Researcher: A small binder faces a chemical trade here. The site mixes loops and helices, with greasy side chains scattered among polar and charged ones, and covering the first kind risks stripping water from the second. The target is a nuclease-related domain-containing protein from Bacilli, possibly just one domain of it, and the binder is an 80-residue minibinder.

Target sequence: MLERSFAHQQLRALKWRLPLDDDSKYYLERLERGFEGENEFSEILASYNTCTSIHDFTFEIDGSTRQIDTVFLSNNECILFEVKNYIGDFIYKEDEFYVYHNMQKIPSPVRQVDEASSKFRELLQRIGVRKSVRHYVVFINEEFHLYNAPDHLSIITRAQLRRVLDNLARNRDAVSDTTLQLKEKLLAHNIKDTRPAQVIYQYDHLKKNVFCYNDGTPLHLSGRNSFSCETCDLKTSVKEIVLETARDFSVIFPTEKITVPALIDFSGGVLTKHNLQKVLTEECVRHNKGRGTHYTLR

Starting binder: ESRFERLRRTPLFRRAFRAFRRFLDRESRRDRRREEYFLDMEMARNPDDGDYVVFTGYPPDDPRRRYTFVVPFRDRDRDR

Modeller: All the structures and effects we discuss are computed, so a prediction settles each outcome and nothing is measured. Every edit is to the binder, and each trial is compared with the working design, the best one up to that point. That is initially the starting binder, which has no reliable placement on the target, so its residues have no known partners.

Researcher: The first trial pairs Y67R, in the third strand, with Y67's downstream loop changed by R74P. How does it fare?

Modeller: The pair is predicted to destabilize the complex and is dropped. The placement stays uncertain, so contacts offer no explanation and neither edit can be singled out.

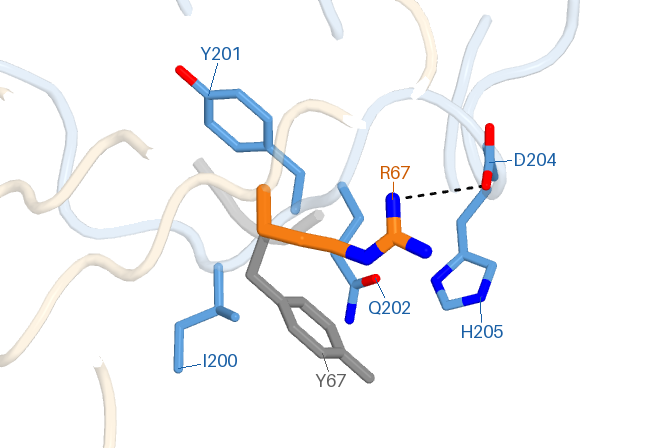
Y67R near target I200, Y201 and Q202, with the old side chain gray, the new one orange and target residues blue, as in all the close-ups. Each close-up shows one of several predicted models, with close polar atoms joined by dashes; only those that persist from model to model count as bonds in the text.

Researcher: What about F20I in the second helix, together with R74T in the loop?

Modeller: The calculation disfavors them. A ring and a positive charge go at once, and with the binder still not reliably docked, I cannot say which matters.

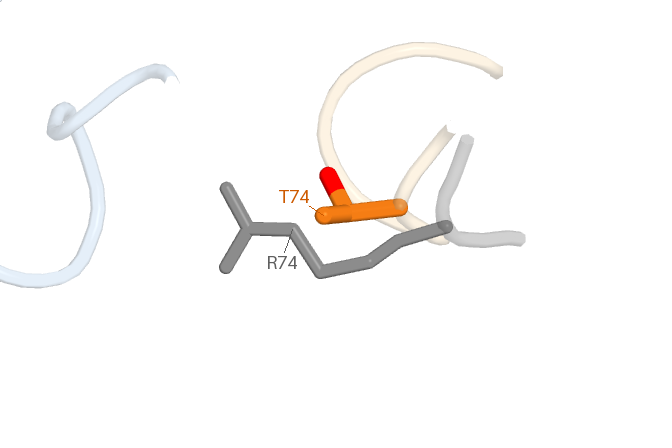
R74T, with the old binder laid onto the new pose and no target residue near enough to draw.

Researcher: V54L lengthens a hydrophobic side chain in the second strand. What happens?

Modeller: It is predicted to destabilize the complex. Valine's branching suits a strand, so leucine might fit the fold less well, but there are no dependable contacts to support that guess.

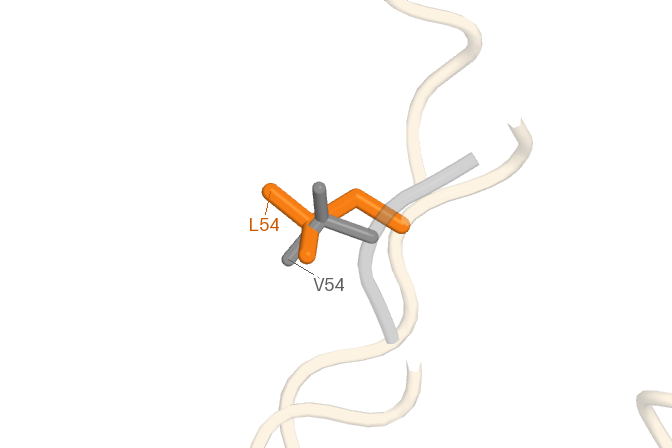
V54L, with the old binder superimposed on the new pose and no target residue close enough to show.

Researcher: And R65S, which shortens a loop residue and removes its charge?

Modeller: The prediction is essentially unchanged. The serine grazes target Q202, apparently to little effect, and the edit is not kept.

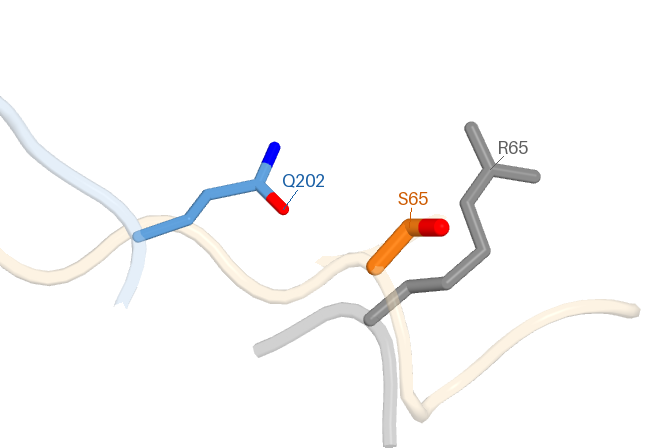
R65S beside target Q202.

Researcher: P72W puts a large aromatic ring in the third strand. What does the calculation say?

Modeller: It disfavors the edit. The binder's position remains unsettled, so I cannot tie the loss to any contact.

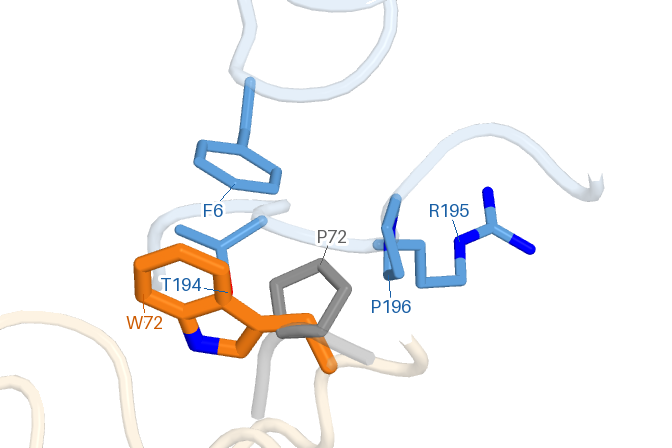
P72W with target F6, T194, R195 and P196.

Researcher: Suppose the same position takes an acid, P72E?

Modeller: That comes out about level, again without a trustworthy placement, and proline stays. Since glutamate is tolerated, the trouble with tryptophan may be its bulk more than the loss of proline.

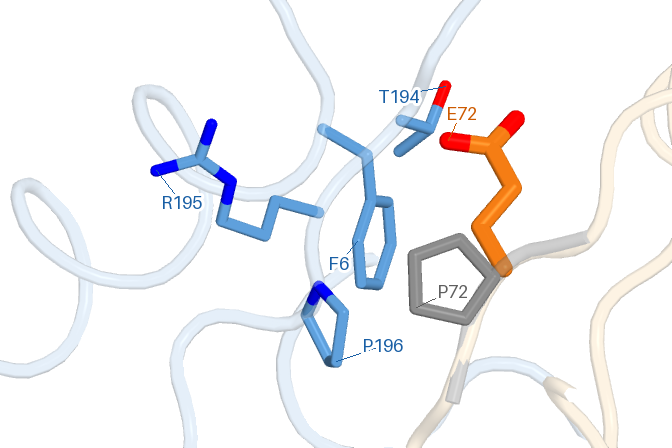
P72E with target F6, T194, R195 and P196.

Researcher: How about D48W in a loop, along with V70E in the third strand?

Modeller: Together they are predicted to destabilize the complex. One removes a negative charge and the other adds one, and the docking is too uncertain to separate their effects. The starting binder remains the working design.

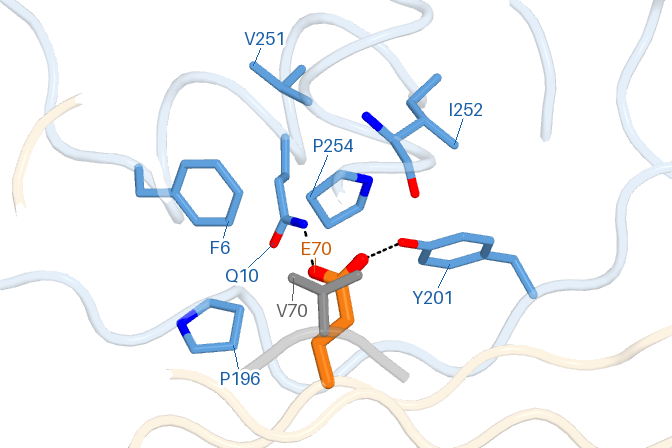
V70E amid target residues including F6, Y201, I252 and P254.

Researcher: A19F replaces a methyl group in the second helix with a benzyl group. The alanine has no known partner. What follows?

Modeller: It is predicted to stabilize the complex by a large margin. The binder now has a definite placement, with F19 lying against target Q198 and I200. The ring probably reaches surface that alanine is too short to cover, anchoring the helix. The working design takes up A19F.

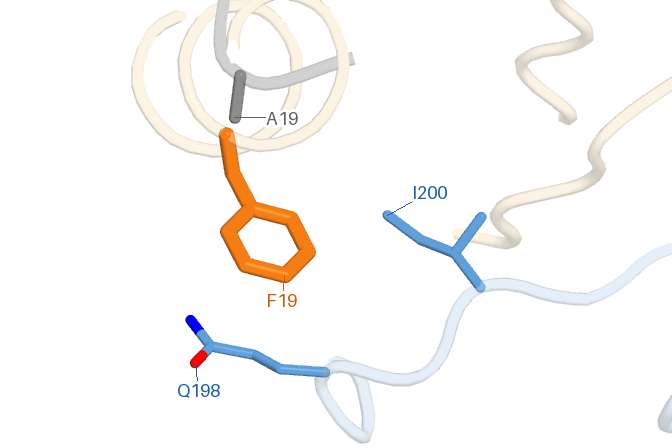
A19F next to target Q198 and I200.

Researcher: The next trial combines R66S and V70I. What do the old residues touch?

Modeller: Binder R66, in a loop, skims target Y201, Q202 and Y203, while V70 rests on target F6 and P254. The calculation strongly disfavors the pair, and the binder loses its reliable placement. Isoleucine may crowd a snug spot, or the arginine may matter more than its light contacts suggest. Both edits are discarded.

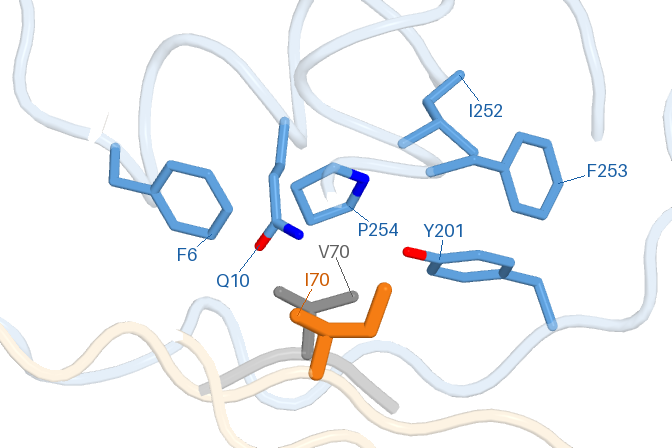
V70I among target residues including F6, Y201, F253 and P254.

Researcher: Binder D75 is a loop residue that only brushes target K192. What does D75T do?

Modeller: The calculation favors it, and it joins the working design. Threonine brushes K192 just as lightly, so the contacts do not explain the gain. Removing an acid near a lysine might sound costly, but proximity alone does not make a useful salt bridge.

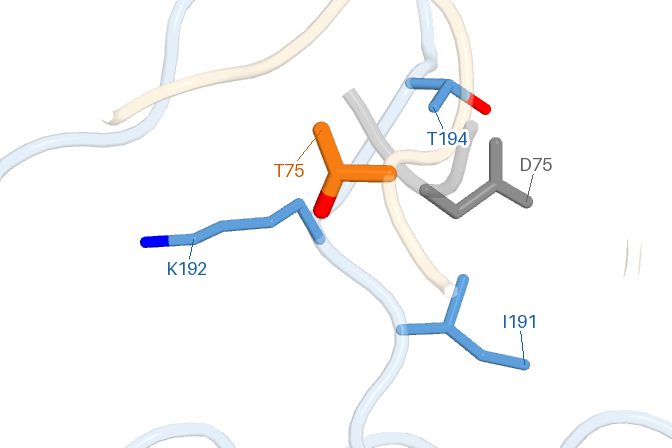
D75T near target I191, K192 and T194.

Researcher: Farther along that loop, R78 makes glancing contact with target A188. Does R78K matter?

Modeller: It makes no appreciable difference to the prediction. Lysine keeps the charge but finds no lasting partner, which suggests that the contact with A188 is worth little. Arginine stays.

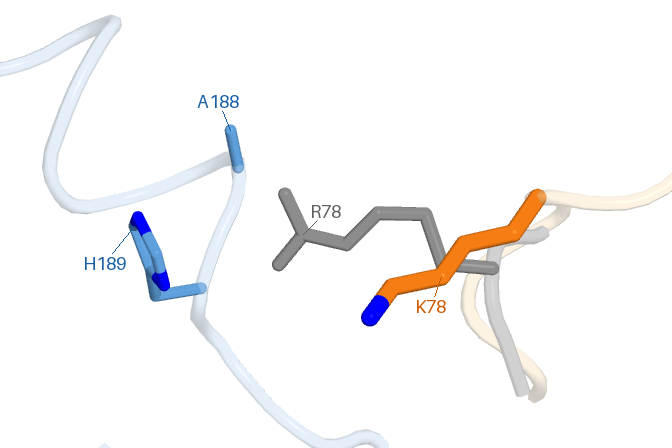
R78K near target A188 and H189.

Researcher: Binder Y52, in the second strand, leans on target P254. What comes of Y52E?

Modeller: Predicted stability falls. Glutamate only skims target F6 and P254, and although binder A44 gains contact with P254 and binder R74 with target K192, these do not compensate. A carboxylate is probably a poor cover for two nonpolar rings. The edit is rejected.

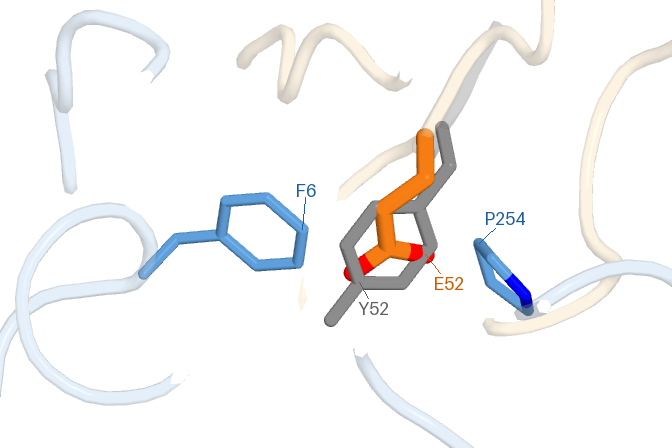
Y52E beside target F6 and P254.

Researcher: Now take V70Y with R76V. Where do those residues stand beforehand?

Modeller: Binder V70 sits against target F6 and P254. In the loop, R76 hydrogen-bonds to the backbone of target H189 and lies along I191. The combination is disfavored by the calculation. Y70 meets target Y201, F253, P254 and T255 but leaves F6, and V76 holds on to nothing.

Other contacts shift too. Binder N46 gains a hydrogen bond to the target's P254 backbone, Y52 reaches target T255, and Y67 reaches target H205. Meanwhile binder E42, V54 and T68 lose their packing with target T255, P254 and Y201, respectively. The large ring may be displacing the sheet, but losing the arginine could also account for the result. Neither edit is kept.

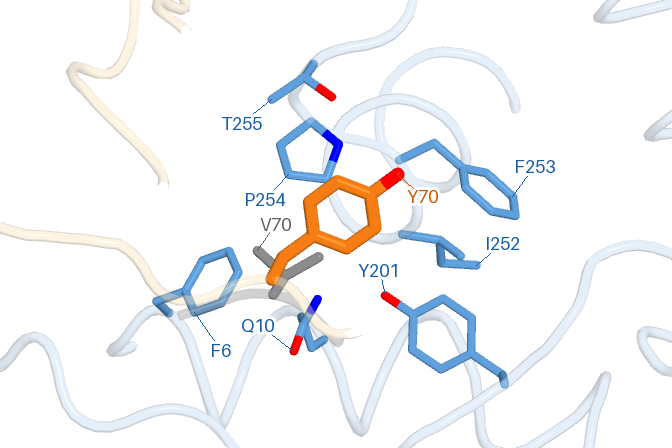
V70Y among target residues including F6, Y201, F253, P254 and T255.

Researcher: Binder F20, in the second helix, presses against target I200. F20Y adds just a hydroxyl. What is the effect?

Modeller: It is predicted to destabilize the complex severely. Tyrosine still touches I200, so the contacts alone do not explain it. One possibility is that the hydroxyl ends up buried without a partner, against the target or within the binder's core. Phenylalanine stays.

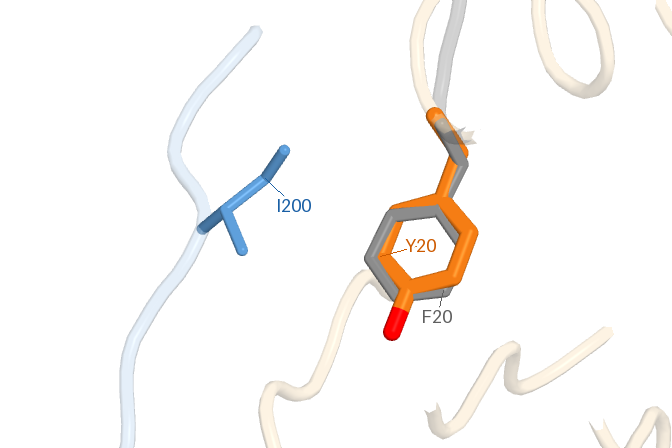
F20Y against target I200.

Researcher: In the third strand, Y67 lies against target I200 and Q202 and hydrogen-bonds to Q202. How does Y67H compare?

Modeller: The calculation disfavors it, so tyrosine remains. Histidine still meets Q202 but loses both the hydrogen bond and the contact with I200. Tyrosine probably suits the spot because it offers a hydrophobic ring and a polar tip with enough reach. The earlier result with Y67R fits that view, though it involved another edit and an uncertain placement.

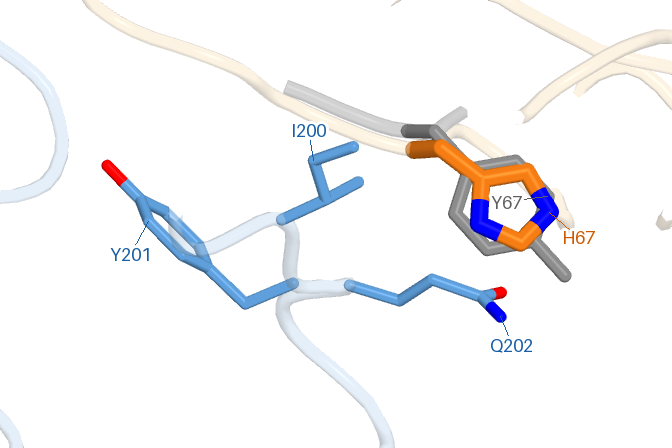
Y67H with target I200, Y201 and Q202.

Researcher: What about Y52L together with T68Y?

Modeller: Beforehand, binder Y52 rests on target P254. Binder T68, in the third strand, touches target Y201 and shares a backbone-to-backbone hydrogen bond with it. The pair is predicted to stabilize the complex, and both enter the working design.

L52 covers target F6 as well as P254. Y68 keeps the backbone bond and the packing with Y201, extends to target F253, and hydrogen-bonds to target E256. Binder A44 also comes against P254. Leucine plausibly supplies the nonpolar cover that glutamate could not, while the new tyrosine spans aromatic and acidic neighbors. Since the edits arrive together, neither can claim the gain alone.

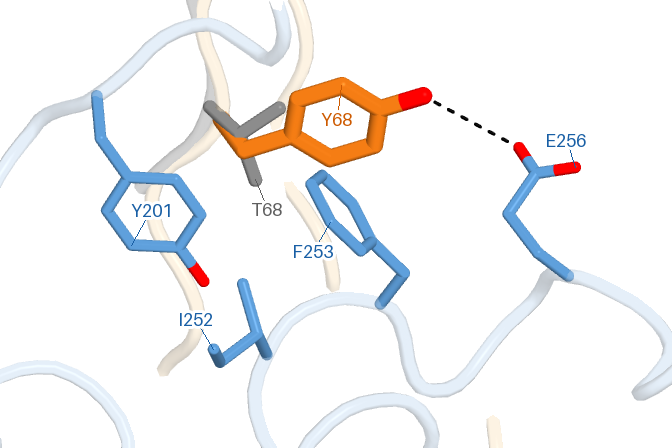
T68Y with target Y201, I252, F253 and E256.

Researcher: Binder T56, in the second strand, has no consistent contact with the target. What does T56R bring?

Modeller: The predicted stability hardly moves. Arginine forms a hydrogen bond to target T255, but binder Y68 loses its bond to target E256. The exchange may simply cancel out, and threonine is retained.

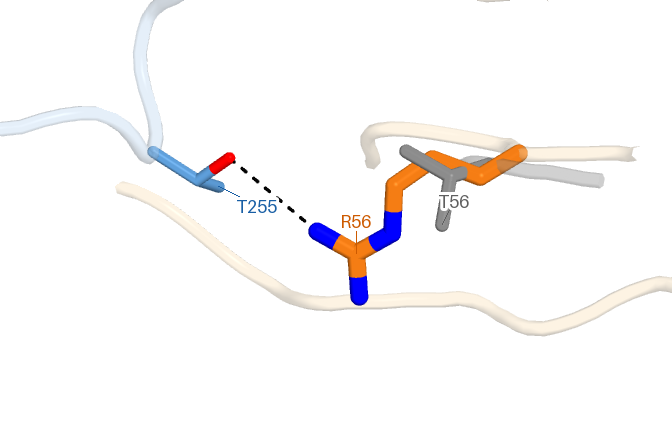
T56R near target T255.

Researcher: Which design comes out best overall?

Modeller: The one carrying A19F, Y52L, T68Y and D75T. The calculation favors it over the starting binder by a wide margin and gives it a confident interface, though whether it really binds is unknown.

Final binder: ESRFERLRRTPLFRRAFRFFRRFLDRESRRDRRREEYFLDMEMARNPDDGDLVVFTGYPPDDPRRRYYFVVPFRTRDRDR

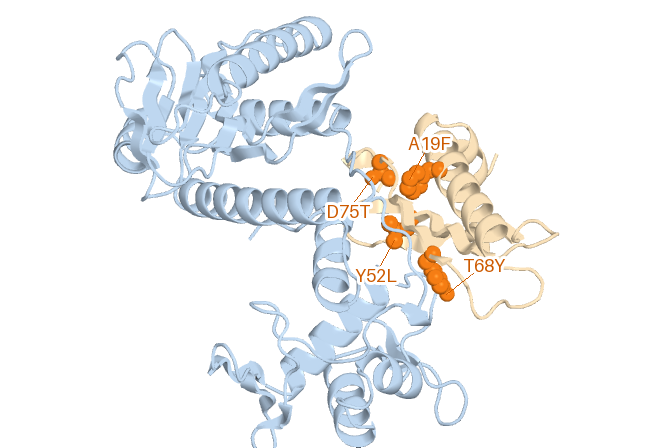
The whole final complex, with the target pale blue, the binder pale orange and the side chains that differ from the start as orange spheres.

Researcher: So what does this target want from a binder?

Modeller: The predictions favor nonpolar cover for two patches. The first centers on target I200, met by binder F19, F20, F23, Y67 and F69. The clearest preferences are for phenylalanine over alanine at 19, phenylalanine over tyrosine at 20, and tyrosine over histidine at 67, where it also hydrogen-bonds to target Q202.

The second patch is target F6 and P254. Binder L52 and V70 touch both, with A44 and V54 against P254 and P72 against F6. Small to medium hydrophobic side chains appear to suit it. Between the patches, binder Y68 bonds backbone to backbone with target Y201 and reaches F253 and E256, though that tyrosine is favored only as part of a pair. In the binder's tail, threonine is preferred to aspartate at 75, for reasons the contacts leave open.

The predictions argue against an acid at binder position 52, a hydroxyl on the ring at 20, and a shorter ring at 67. Leucine at 54 and tryptophan at 72 are disfavored too, but only in a binder without a reliable placement. Replacing V70 calls for caution, although every such edit comes with a second one. Polar changes at 56, 65 and 78 bring no predicted gain, so a new hydrogen bond is best judged alongside whatever it displaces.